# Reading the interface of a minibinder for bovine lymphocyte antigen 96

The target was lymphocyte antigen 96 from Bos taurus.

Target sequence: EPREKMWICNSSDASLWYNYCDDMKFPISVKVEPCVTIKGTKGKLHLYYIARRDIQKLYLNLHISIKSMTLPMRKEVICREYGGDYSFCGALKGETVNTTIPFSFQGIRFSPGQYHCVVEAISGNSEEMLFCLNFTIIHYSSLN

Starting binder sequence: MTKDERYLDYLEELRRFFARKLEALREEGLEGLIPAKEREYDSALDFAANLYAFIFGPIYKPP

All the complexes here were modelled, so both structures and binding outcomes are predictions rather than measurements.

## Helix 1 and the C-terminal loop

The first candidate was D9W, in binder helix 1, where Asp9 formed a salt bridge with target Arg74. Adding D9W was predicted to make binding no different, so the starting design remained the parent sequence. Trp9 found no steady partner, and the neighboring bridges from binder Arg6 to target Glu76 and binder Glu13 to target Arg74 disappeared too. I inferred that these charge pairs contributed little overall.

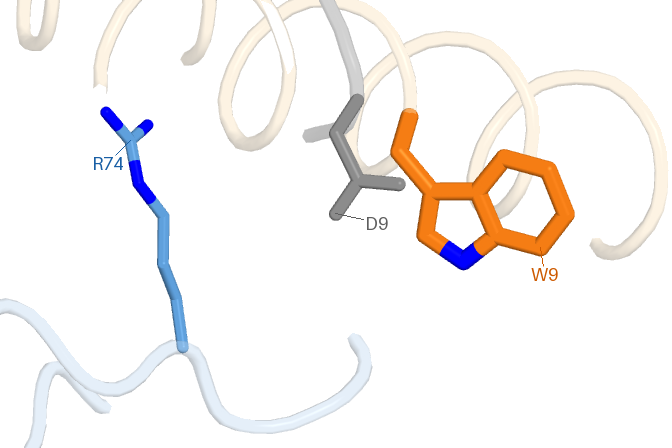
D9W beside target Arg74, with the old side chain gray, the new one orange and target residues blue. The close-ups each come from a single predicted structure, whose polar contacts are dashed; the description keeps to bonds found in a majority of the models.

P58L changed a proline in the binder's C-terminal loop that only grazed target Pro102. Predicted binding after P58L was about the same, and proline stayed. Leu58 packed against target Leu45, Ile101 and Phe103 and made a backbone hydrogen bond to Tyr86. However, binder Ile55 lost target Leu62, so gains and losses may have cancelled.

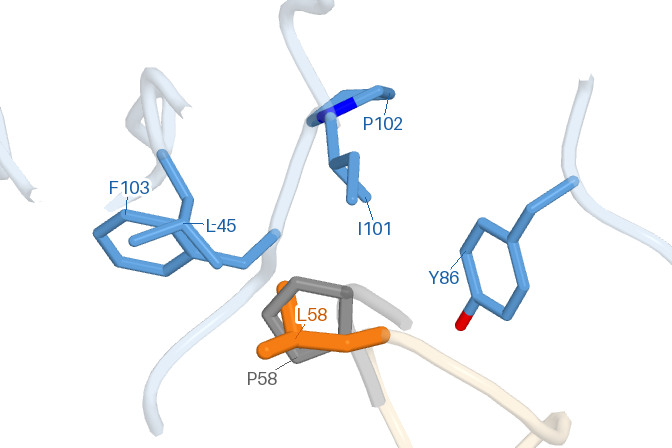
P58L with target Leu45, Tyr86, Ile101, Pro102 and Phe103.

K61I replaced a loop lysine that had no steady target contact. The mutant was expected to bind less avidly than the parent sequence and was dropped. Ile61 just brushed target Gln106, while binder Leu14 lost target Pro72 and binder Phe17 and Lys21 lost target Met69. Looser helix 1 packing may have mattered, though its link to the edit was unclear.

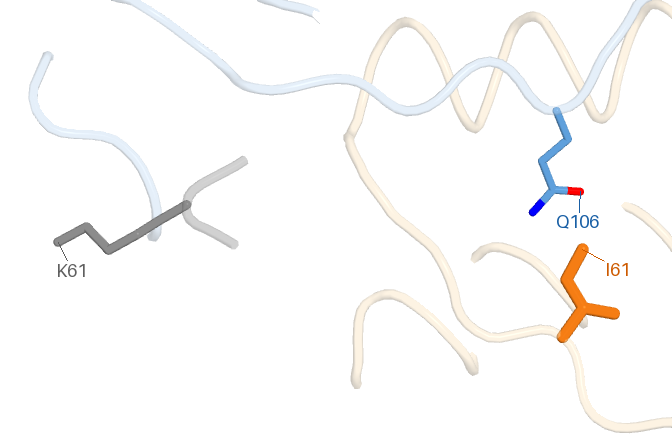
K61I near target Gln106, with the old binder laid onto the new pose.

I59V shortened another loop residue with no regular partner. With this edit made, computed binding stayed put, and so did the parent sequence. Val59 rested against target Asp85, but a small hydrocarbon probably gained little from meeting a carboxylate. Binder Phe17 again left target Met69, this time without a net penalty.

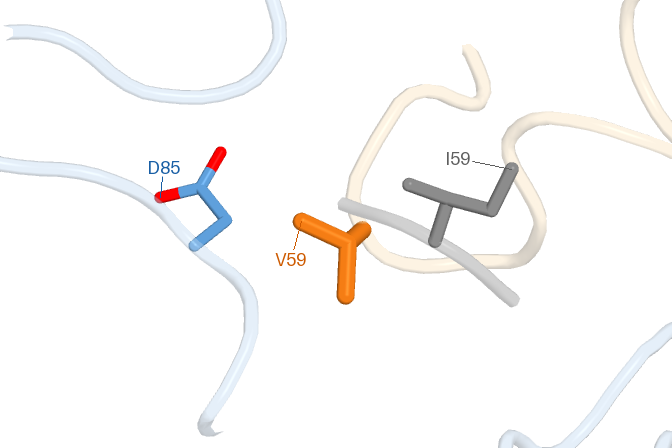
I59V beside target Asp85, with the old binder overlaid on the new pose.

## The inner face of helix 2 and its neighbors

F54V removed a helix 2 ring that lay against target Val32, Phe103 and Phe105. As I read the prediction, F54V was a slight gain for binding, and it entered the parent sequence. Val54 kept only target Phe105. A smaller hydrophobic group may have fitted more comfortably beside the target's rings, but the contacts alone did not explain the gain.

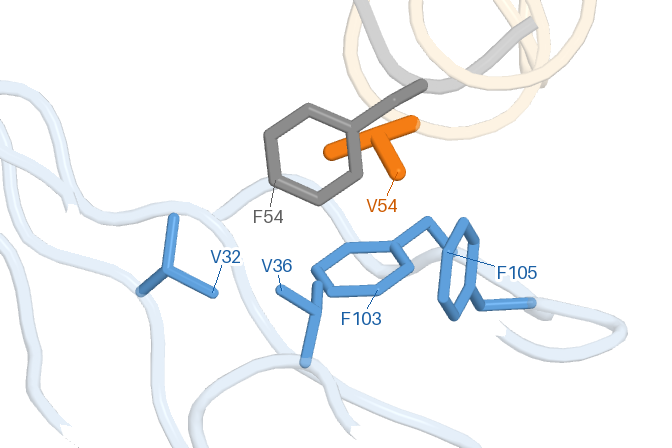
F54V among target Val32, Val36, Phe103 and Phe105.

A44H enlarged a helix 2 alanine that touched target Ile66. The variant probably bound better, according to the model, and A44H was carried forward with F54V. His44 had the same partner, so my guess was that its flat ring covered more of the isoleucine than a methyl group could. The bridge from binder Glu13 to target Arg74, lost with F54V, also returned.

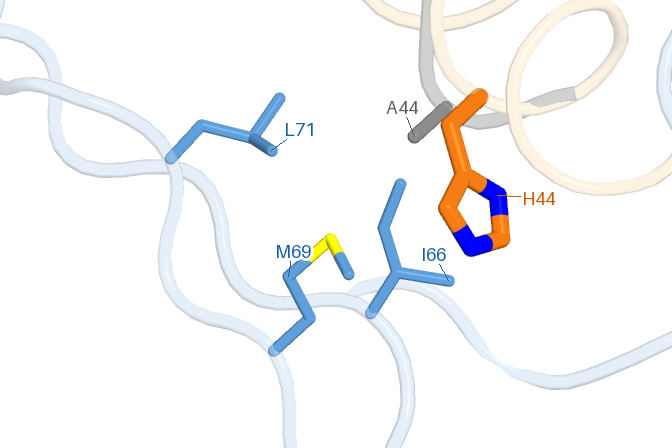
A44H with target Ile66, Met69 and Leu71.

Next came F47A+P58A+I59D. Binder Phe47, in helix 2, nestled among target Ile64, Phe110, Tyr115 and Ile137. In the binder's loop, Pro58 now lay on target Phe103, and Ile59 grazed target Asp85 and Tyr86. Adding these edits was predicted to make binding far weaker, and they were discarded. The binder shifted, with Ala47 reaching only target Phe110 and Tyr115, Ala58 brushing target Ser104 and Asp59 meeting target Gln106. Emptying a hydrophobic pocket was a plausible cause, although the loop edits could have contributed.

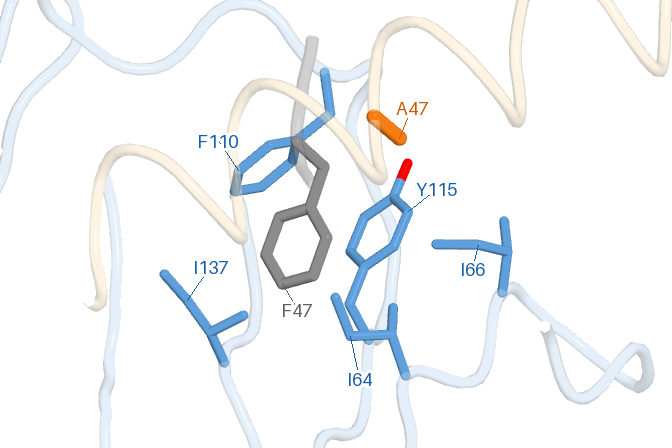
F47A with target Ile64, Ile66, Phe110, Tyr115 and Ile137.

Y60F took the hydroxyl off a loop tyrosine that lightly touched target Asp85 and Tyr86. Modelled binding after Y60F was weaker, so tyrosine stayed. Phe60 settled against target Gln106, and binder Phe17 lost target Leu71. The hydroxyl may have suited this polar edge, though it had shown no steady hydrogen bond to the target.

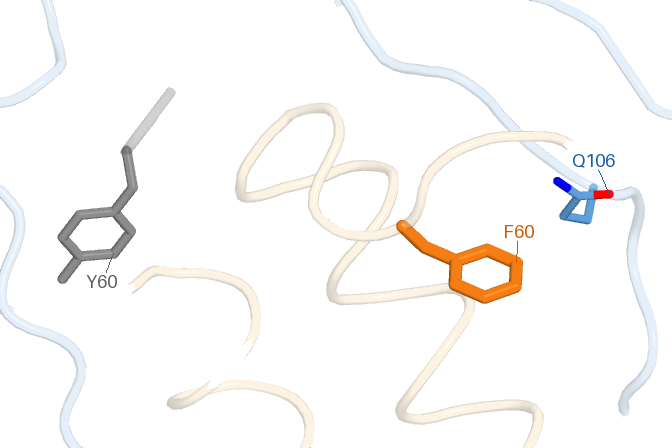
Y60F beside target Gln106, with the old binder superimposed on the new pose.

D9Q+H44W+F47M altered binder Asp9, paired with target Arg74, binder His44, on target Ile66, and binder Phe47, in its hydrophobic pocket. This mutant was expected to bind far less avidly than the parent sequence and was not kept. The model could not place it reliably, leaving no new contacts to interpret. Tryptophan might have crowded its site, or flexible methionine might have been a poor substitute for a ring.

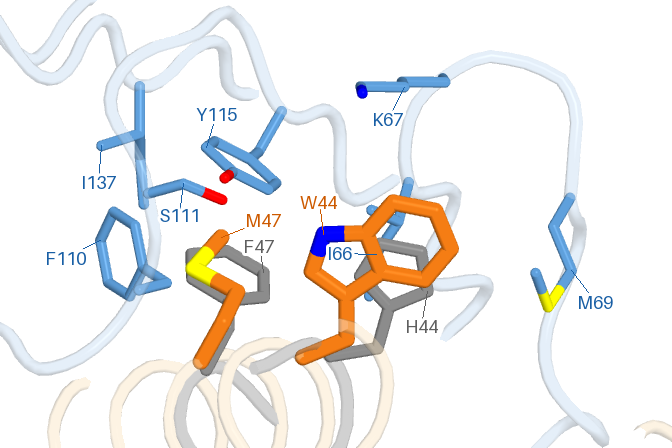
F47M+H44W with target Ile66, Lys67, Met69, Phe110, Ser111, Tyr115 and Ile137.

R6K+F47A+I59K changed the binder's pocket-filling Phe47, its lightly engaged Ile59, and Arg6, which had a salt bridge to target Glu76 and a backbone hydrogen bond to target Arg74. With these edits made, predicted binding went down sharply, and the parent sequence stood. Lys6 preserved both polar interactions, and Lys59 made a backbone hydrogen bond to target Gln106. But Ala47 again lost target Ile64 and Ile137 as the binder moved, making the missing ring my main suspect.

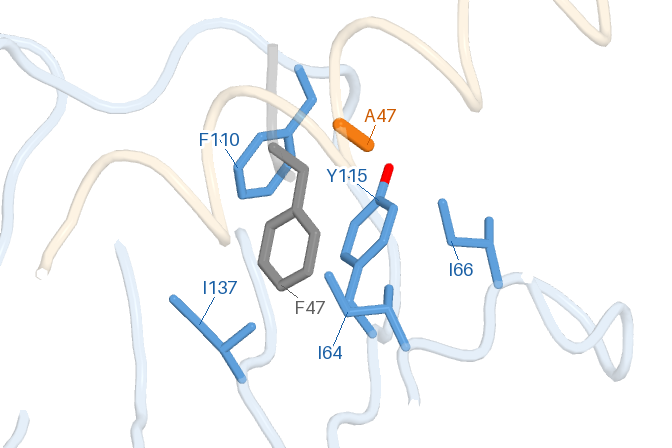
F47A from this candidate, amid target Ile64, Ile66, Phe110, Tyr115 and Ile137.

K61L replaced the loop lysine, which by now skimmed target Asp85. The way I saw it, K61L was a non-event for predicted binding, and it was left out. Leu61 hardly reached target Gln106. Unlike K61I in the earlier parent sequence, it cost no helix 1 packing, which might account for the difference.

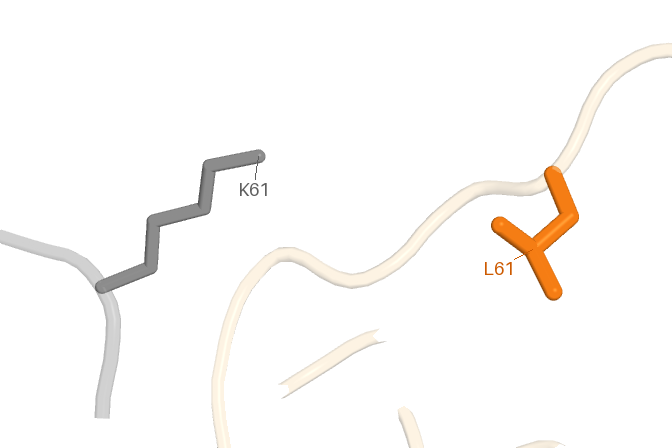
K61L with the old binder laid onto the new pose and no target residue near enough to draw.

F47A+L51I+P58A included binder Leu51, which sat a helical turn from Phe47 and touched target Ile64 and Cys117, along with binder Pro58, on target Phe103. The variant probably bound worse, going by the model, and was set aside. In a shifted pose, Ala47 made only glancing contacts, Ile51 reached target Ile64, Phe110 and Tyr115, and Ala58 kept target Phe103. Isoleucine may have partly filled the space vacated by the ring.

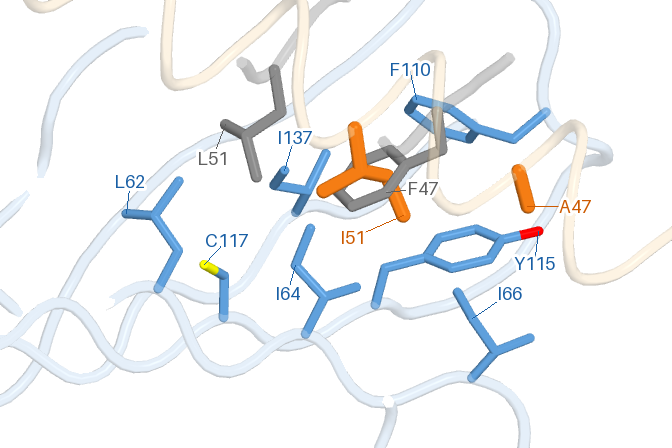
L51I+F47A with target Leu62, Ile64, Ile66, Phe110, Tyr115, Cys117 and Ile137.

P58A then came alone, replacing the proline that rested on target Phe103. Adding it was predicted to weaken binding, so the parent sequence was unchanged. Ala58 merely brushed target Ser104, and binder Phe17 lost target Met69 and Leu71. In this background, proline's rigid ring may have helped position the loop.

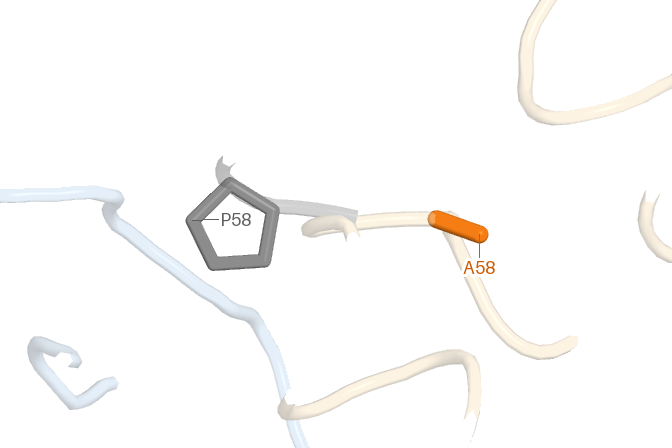
P58A with the old binder overlaid on the new pose and no target residue within drawing range.

## Both helices and the rim of the site

F17K+F47V+A48Y spanned both helices. Binder Phe17 covered target Met69, Leu71 and Pro72, binder Phe47 occupied its pocket, and binder Ala48 just reached target Ile64 and Leu71. Computed binding after these edits was far weaker, and none was retained. No dependable pose emerged. A charge on a greasy patch, an underfilled pocket and a bulky ring in a tight space were all possible causes.

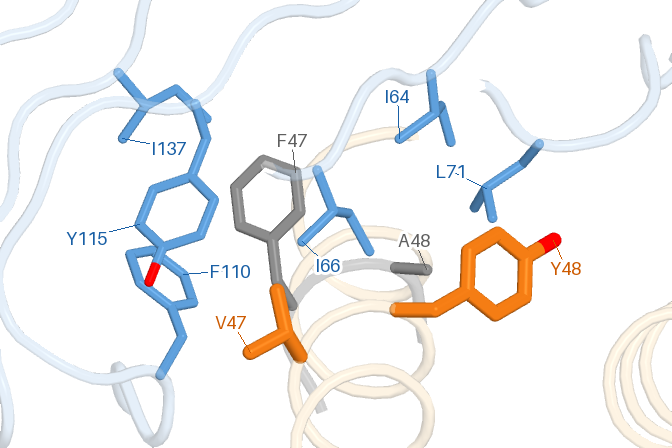
F47V+A48Y with target Ile64, Ile66, Leu71, Phe110, Tyr115 and Ile137.

D9Q+Y10F+Y41L changed binder Asp9 and Tyr10, both in contact with target Arg74, and binder Tyr41, which leaned on target Met69 from helix 2. The mutant was expected to bind far less avidly than the parent sequence and was rejected. Gln9 lost the salt bridge, while Phe10 and Leu41 kept their partners. Farther off, binder Asn50 lost target Phe105 and binder Val54 lost target Phe103. Since D9W had shed the same bridge harmlessly, I suspected the tyrosine edits, but the contacts did not explain so large a drop.

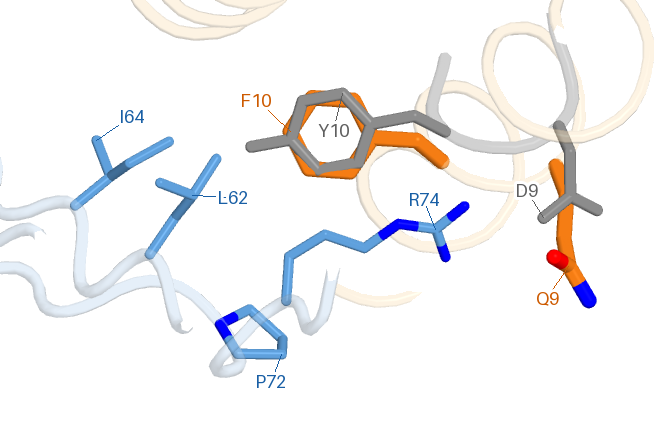
Y10F+D9Q with target Leu62, Ile64, Pro72 and Arg74.

L51I+P58A+I59S replaced the binder's leucine on target Ile64 and Cys117, its proline on target Phe103, and its isoleucine near target Asp85 and Tyr86. With these edits made, predicted binding went up slightly, and all three joined the parent sequence. Ile51 touched target Ile64, Ala58 and Ser59 had no steady partners, and binder Tyr60 gained target Gln106. Because P58A alone had hurt, one or both companions apparently compensated. Serine may have suited an exposed loop, or isoleucine may have fitted better beside binder Phe47.

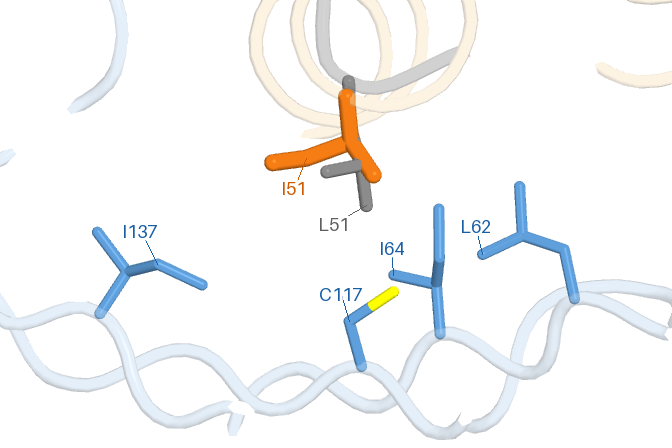
L51I with target Leu62, Ile64, Cys117 and Ile137.

N50M replaced a helix 2 asparagine lying against target Phe105. As I read the model, N50M was a loss for binding, so asparagine stayed. Met50 touched both target Phe105 and Phe110, but binder Asp46 lost its hydrogen bond to the latter's backbone, and binder Phe17 left target Met69 and Leu71. A short polar side chain perhaps suited this target loop better, as Asn50 had hydrogen-bonded to its backbone in the starting design.

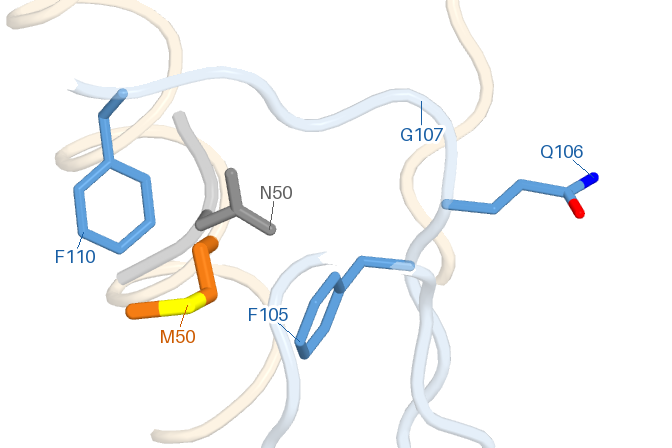
N50M with target Phe105, Gln106, Gly107 and Phe110.

P62K changed a proline near the binder's C-terminus that grazed target Arg109. The variant probably bound worse, by the prediction, and was dropped. Lys62 had no lasting contact, and binder Lys3 and Phe17 lost target Asp85 and Met69, respectively. A floppier tail or repulsion from the target's arginine could have been responsible, though neither was demonstrated.

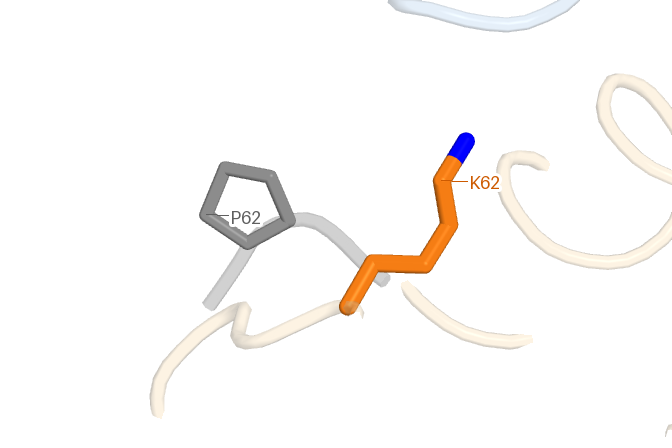
P62K with the old binder superimposed on the new pose and no target residue close enough to show.

R6E+E13I+D46V altered binder Arg6 and Glu13, bridged respectively to target Glu76 and Arg74, and binder Asp46, hydrogen-bonded to the backbone of target Arg109 and Phe110. Adding these edits was predicted to leave binding about the same, and they were not adopted. Glu6 faced a like charge in target Glu76 but kept its backbone bond to target Arg74. Ile13 met target Pro72, and Val46 stayed against target Arg109. New packing and relief of the repulsion between binder Arg6 and target Arg80 may have offset the lost polar interactions.

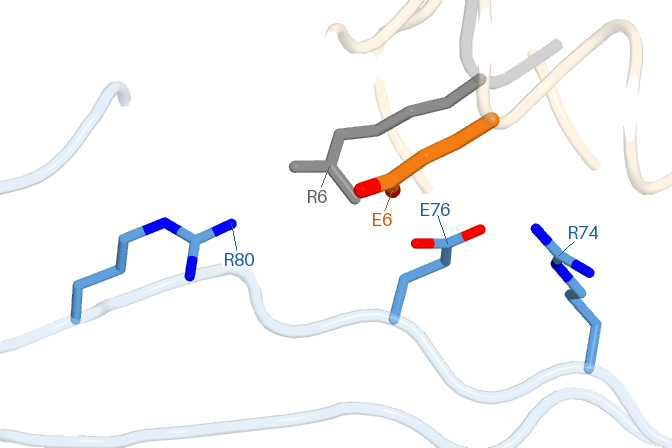
R6E with target Arg74, Glu76 and Arg80.

## The whole interface

The best design overall carried A44H+L51I+F54V+P58A+I59S. It was predicted to bind far better than the start, with a confidently modelled interface.

Final binder sequence: MTKDERYLDYLEELRRFFARKLEALREEGLEGLIPAKEREYDSHLDFAANIYAVIFGASYKPP

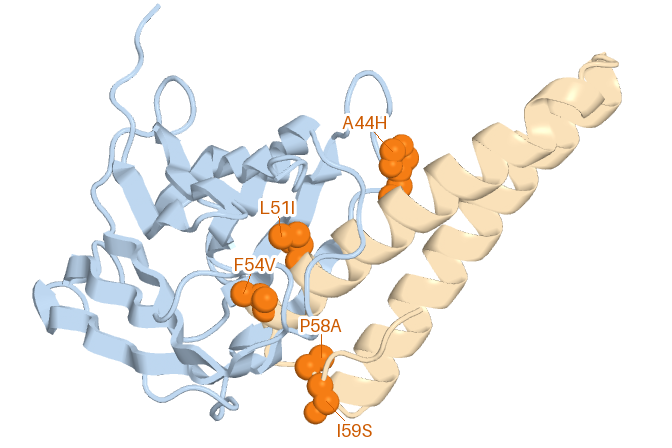
The final complex, with the target pale blue, the binder pale orange and side chains that differ from the start as orange spheres.

The predictions favored a hydrophobic center built on binder Phe47, seated among target Ile64, Phe110, Tyr115 and Ile137. Every candidate lacking that ring fared worse, although each carried other edits too. Nearby on the binder, they favored histidine at 44 against target Ile66, asparagine over methionine at 50, an aliphatic residue at 51 against target Ile64 and, slightly, valine over phenylalanine at 54.

Around that center, binder Leu14, Phe17, Phe18 and Tyr41 covered the target's Met69, Leu71 and Pro72 patch, while binder Tyr10, Tyr52 and Phe56 lay along the strand bearing target Arg74, Glu76 and Ile78. The best models retained these largely aromatic side chains, though none was tested alone. The salt bridges from binder positions 6, 9 and 13 looked more negotiable.

In the binder's loop, the predictions favored Tyr60 and Pro62, disfavored Ile61, and supported Ala58 only alongside Ile51 and Ser59. They argued against shrinking residue 47, and against adding hydrophobic groups at the rim merely to collect more contacts.